Substitutions in a nanobody designed against a Panagrolaimus BTB domain-containing protein

The starting design is a nanobody (VHH) that sits against a BTB domain-containing protein from Panagrolaimus, mainly through CDR2. All structures and effects on binding described here are computed, not measured. Numbering is sequential along each chain and follows no antibody scheme.

Target sequence: MSFLSATEKLFESKEDSDVTFIIDRKELHAHQLILINRSSVFKAMIKGPMAPANQIHEISDPKVTFNDFNNFLKFLYTDKCDIRNYEHAEVLLHLN

Starting design: EVQLVESGGGLVQAGGSLRLSCVASGISLEYRLLAWYRQPPGNERDWVATILSIITNYADSVKGRFTVSRDNAKNTLYLQMNSLEPEDTATYYCWDEENKIWGQGTLVTVSS

Computed backbone of the complex, before any changes:
């Protein structure tokens, strides 16, 4: 299995997730190792001195939907999504 | 010169609400790690809430009652405080992690 196929499988399965995002009152599970190595914003929030011990983070922008955020996370795992086409993609692109 | 100026503090009865503002000059608040802290009388500053981009985190003691937000057009950070308790009495400060600067603080007093 290629590295990219493995990371896509991991994204879809959520197996061994160790970070949770609350968005639209729903949970979205992910893996710290991927996020902190793909985004300096996530590195600051997950590994920084103000990181919550339970690694539950809230997504506060009402214009960012669950699907938008999910697709952004998939991009971080796989490079396969073009998030520039989403209406509010500018906010998500600055996370990268 | 970079400045942060808090406002909106005051005296409020338990169960009430206040919204604090932190207006920035000399920097854009967009995409910065920003935080609210509070210093109860005679105590150290305690972390309250953090915002970076669209991600927010809260201290357990305020979770569900306080909401941090940012208005980029007004270059202003907000703290909406609901269901206030006497234990929330403190001077509230905003903090910019990049420049390591505090505002002057705004006093919140919650009466029982």

Binder I54 lies among target I59, D61, V64, F69, V91 and L95, while binder I55 meets target F42, M45 and H57. Backbone hydrogen bonds join binder I54 to target S60 and binder T56 to target E58. Binder L33, A35, W47 and T50 surround target M50, and binder Y31 in CDR1 hydrogen-bonds to target H94.

The first mutant is S53P/T56H. Binder S53 grazes target V41 and L95, and binder T56 contacts target E58 and S60. The pair is predicted to impair binding. No reliable complex emerges, although proline may distort the neighboring hydrogen-bonded backbone.

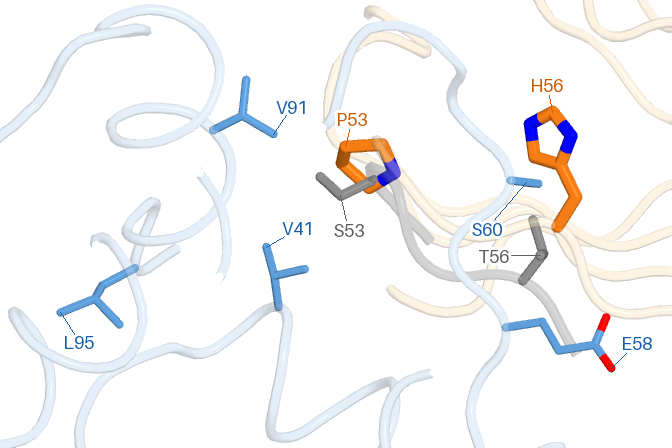
S53P/T56H near target V41, E58, S60 and L95, with old side chains gray, new ones orange and target residues blue. In every panel, a dashed line is a polar contact in that particular model; a bond that most other predictions lack is treated as absent in the text.

L52Y/N57I replaces a leucine resting against target V41 and M45, and an asparagine that touches target P52 and hydrogen-bonds to target H57. This mutant is expected to bind less avidly than the starting design. Its placement is uncertain; tyrosine may be too large, and the isoleucine side chain cannot hydrogen-bond.

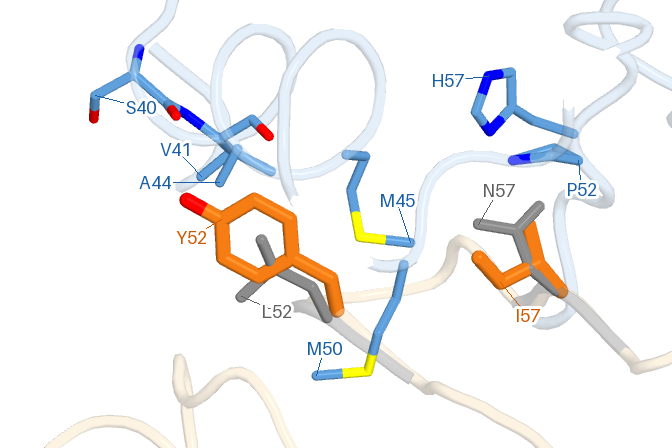
L52Y/N57I overlaid on the earlier pose, with target V41, M45, P52 and H57.

S53V/T56A changes the serine near target V41 and L95 and the threonine beside target E58 and S60. Predicted engagement of the target intensifies, and this becomes the working design. Binder V53 nestles against target V91, L92 and V41, and binder I54 also reaches target L92. Binder A56 loses the contact with target S60 but keeps the backbone bond to target E58. Valine plausibly suits this nonpolar helical surface better than serine, although the two substitutions are not separated.

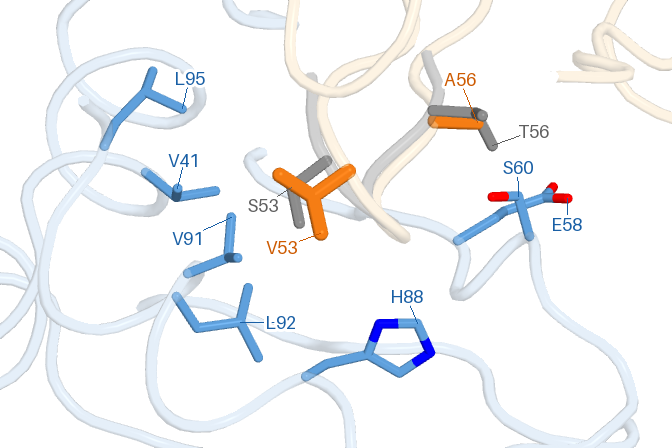
S53V/T56A with target V41, E58, S60, V91 and L92.

I51S/N57D alters an isoleucine that skims target S60 and the asparagine bonded to target H57. The pair is predicted to impair binding severely. No dependable binding geometry is found, but serine may deprive CDR2 of internal hydrophobic support.

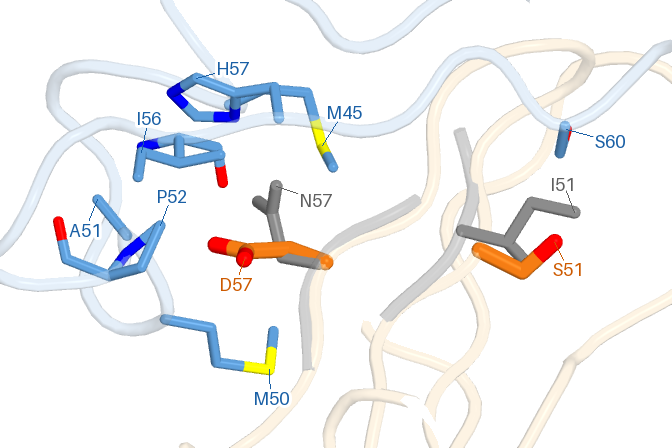
I51S/N57D overlaid on the earlier pose, with target P52, H57 and S60.

V53G removes the side chain touching target V41, V91 and L92. The mutant is expected to bind far less avidly than the working design and cannot be placed reliably. This single substitution isolates the valine's importance, which likely reflects nonpolar packing, restraint of the loop, or both.

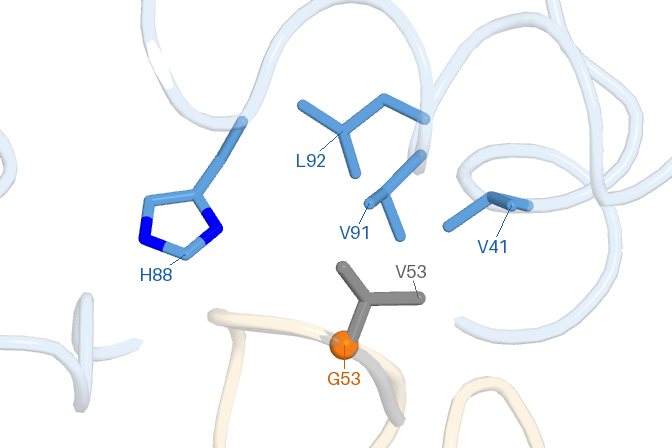
V53G with target V41, H88, V91 and L92.

A35I/V53N replaces the same valine and an alanine now in marginal contact with target M50. Predicted engagement wanes sharply, leaving no well-defined complex. A polar amide may suit the nonpolar patch poorly, though crowding by isoleucine could also contribute.

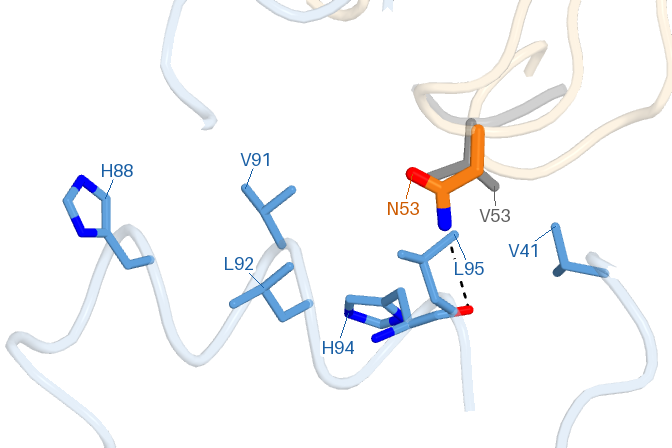
V53N with target V41, V91, L92 and L95.

Y31I/L52V changes a tyrosine now lying against target V91 and the leucine contacting target V41, M45 and L95. The pair greatly weakens predicted binding. The interface is unresolved; these shorter, beta-branched side chains may fail to reach the same surfaces.

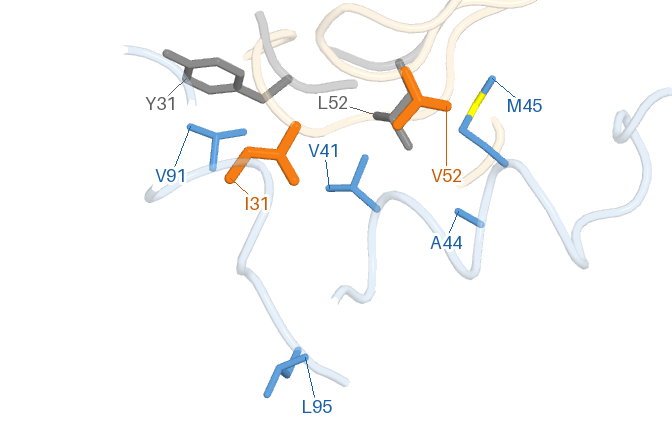
Y31I/L52V with target V41, M45, V91 and L95.

Y31M/N57S exchanges that tyrosine and the asparagine beside target P52 and H57. The resulting binder is expected to hold the target much less avidly than the working design does. Without a trustworthy structure, contacts cannot explain the loss or assign it to either substitution.

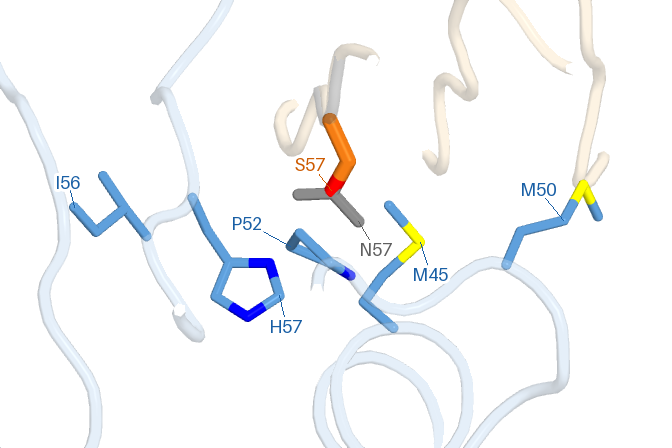
N57S overlaid on the earlier pose, with target M45, P52 and H57.

L52H replaces only the leucine against target V41, M45 and L95. Engagement is predicted to intensify, and the substitution is carried forward. Binder H52 still meets target V41 and M45, but not L95. Binder Y31 gains target H94, binder I54 gains target V91, binder V53 trades target V91 and L92 for L95, and binder Y37 loses target M50. Histidine shows no new hydrogen bond to the target, so the benefit may come from this resettling.

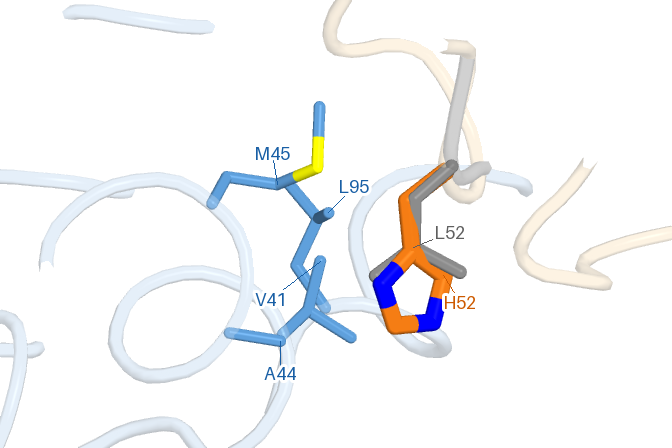
L52H with target V41, A44, M45 and L95.

Y58H/E97I changes a tyrosine leaning on target E58 and a CDR3 glutamate that brushes target M50. The pair is predicted to impair binding. Binder H58 hydrogen-bonds to target E58, binder I97 makes no lasting contact, and binder V53 gains target H94. However, binder T50, I54 and N57 part from target M50, V91 and M45, respectively. That lost packing may outweigh the new bond.

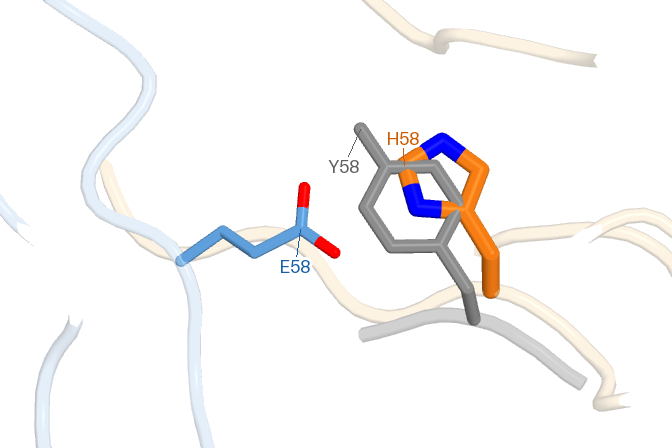
Y58H with target E58.

I51L/V53G alters the isoleucine at the edge of target S60 and the valine now against target V41 and L95. This mutant is expected to bind far less avidly than the working design. It adopts no convincing position, and the earlier V53G result suggests that losing valine is explanation enough.

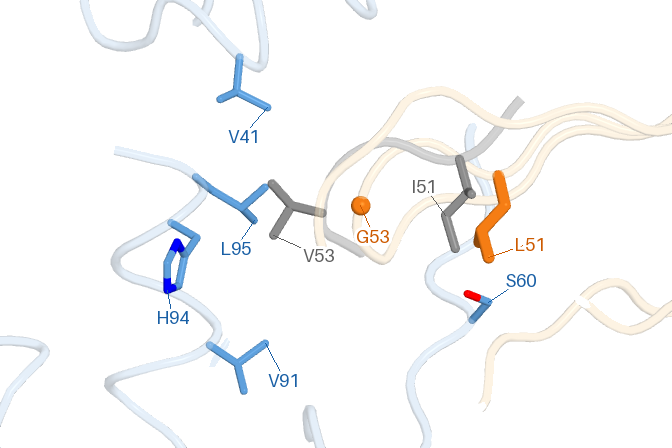
I51L/V53G with target V41, S60, V91 and L95.

I51V/I54E changes that isoleucine together with binder I54, which contacts target I59, D61, V64, V91 and L95 and bonds to target S60. Predicted engagement falls steeply. The complex is ill-defined, but glutamate would likely bury a charge in a largely nonpolar pocket beside the acidic target D61.

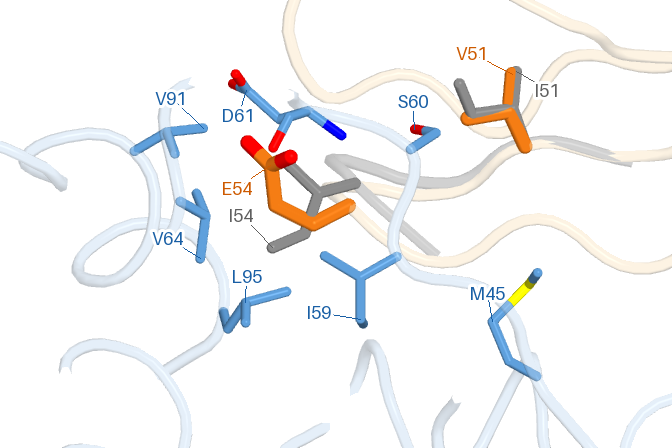
I51V/I54E overlaid on the earlier pose, with target I59, S60, D61, V64, V91 and L95.

Y31K/N57S replaces the tyrosine touching target V91 and H94, and the asparagine that meets target P52 and hydrogen-bonds to target H57 and the target M45 backbone. The pair is predicted to improve binding and joins the working design. Binder K31 lies against target H94 and hydrogen-bonds to it, while binder S57 retains only target P52. Binder L33 and Y37 gain target M50, and binder I54 loses target V64. N57S also appeared in an unfavorable mutant, so the lysine bond is a plausible cause, but that mutant also lacked binder H52.

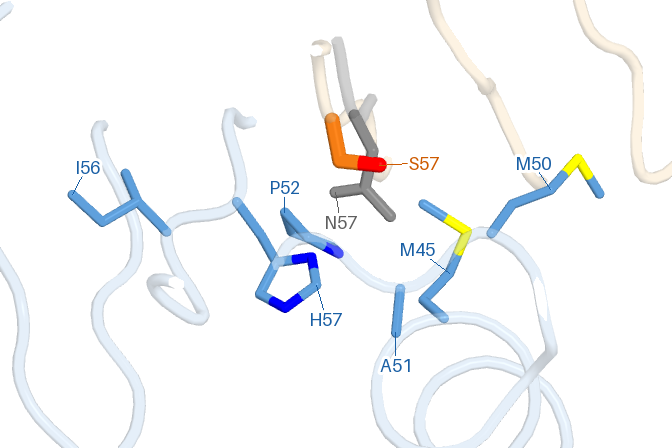
N57S with target M45, M50, P52 and H57.

H52M/A56N changes the histidine against target V41 and M45 and the alanine whose backbone bonds to target E58. The mutant is expected to bind much less avidly than the working design. No credible arrangement is available to explain this; either substitution might unsettle the fit of CDR2.

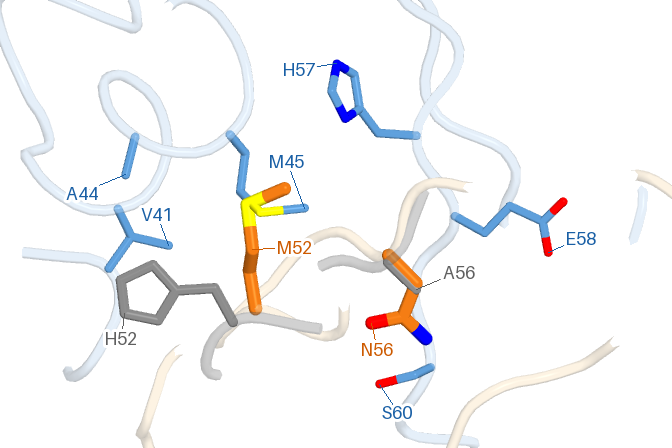
H52M/A56N overlaid on the earlier pose, with target V41, M45 and E58.

I51T/S57D replaces the isoleucine grazing target S60 and the serine touching target P52. Engagement is expected to wane. Binder T51 still grazes target S60, and binder D57 adds contacts with target M45 and H57, hydrogen-bonding to the latter. Binder L33 gains target M45, and binder I54 regains target V64. These gains do not explain the decline, which might reflect the cost of desolvating aspartate or weaker support for the loop.

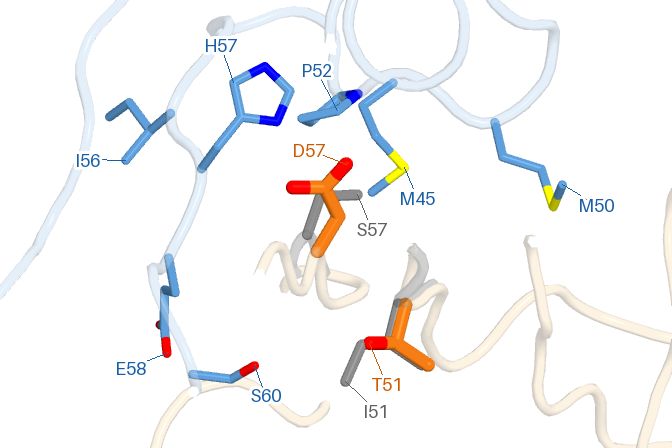
I51T/S57D with target M45, P52, H57 and S60.

H52V/I55Y changes the histidine beside target V41 and M45 and an isoleucine set among target F42, M45, H57 and L95. The pair is predicted to impair binding severely, and the mutant's placement is unreliable. Tyrosine may overfill the site, though valine at binder position 52 also featured in an earlier large decline.

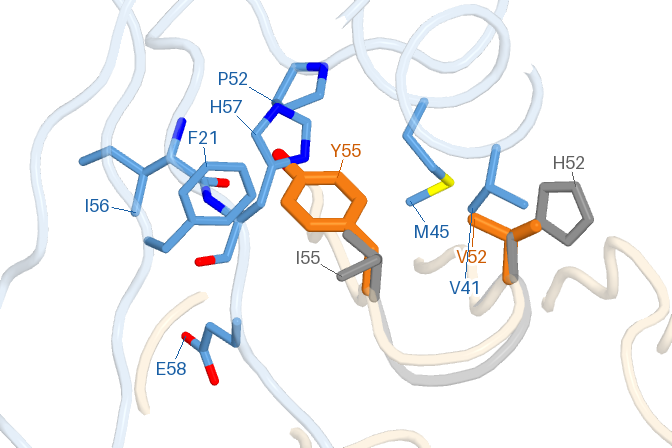
H52V/I55Y overlaid on the earlier pose, with target F21, V41, M45 and H57.

The best design overall carries Y31K/L52H/S53V/T56A/N57S. It is predicted to bind far better than the starting design, with moderate confidence in the modelled interface.

Final design: EVQLVESGGGLVQAGGSLRLSCVASGISLEKRLLAWYRQPPGNERDWVATIHVIIASYADSVKGRFTVSRDNAKNTLYLQMNSLEPEDTATYYCWDEENKIWGQGTLVTVSS

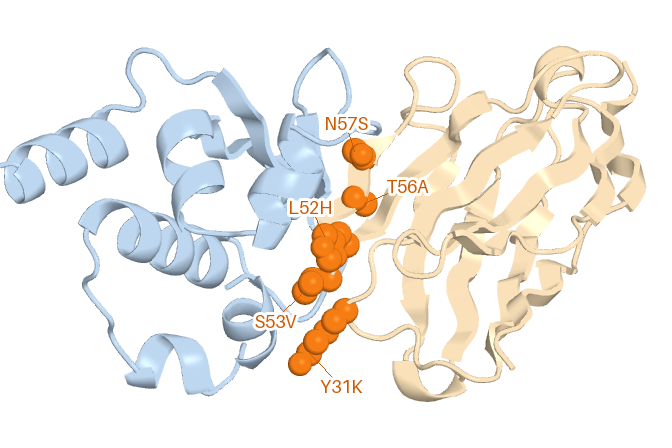
The final complex, with the target pale blue, the binder pale orange and side chains that differ from the start as orange spheres.

Against this target, the predictions favor a hydrophobic stretch in CDR2: binder V53 against target V41 and L95, binder I54 among target I59, V91 and L95, and binder I55 against target F42 and M45. Backbone bonds from binder positions 54 and 56 to target S60 and E58 hold this stretch in place, and alanine suffices at 56. Histidine is preferred to leucine at binder position 52. Lysine at binder position 31, bonded to target H94, is favored together with serine at binder position 57, while binder L33, A35, Y37, W47 and T50 enclose target M50.

The predictions most clearly disfavor glycine at binder position 53. On evidence from paired substitutions only, they also argue against proline or asparagine at binder position 53, glutamate at 54, tyrosine at 55, aspartate at 57, tyrosine, valine or methionine at 52, and replacing binder I51. They favor preserving the nonpolar fit and backbone pairing over simply adding hydrogen bonds around them.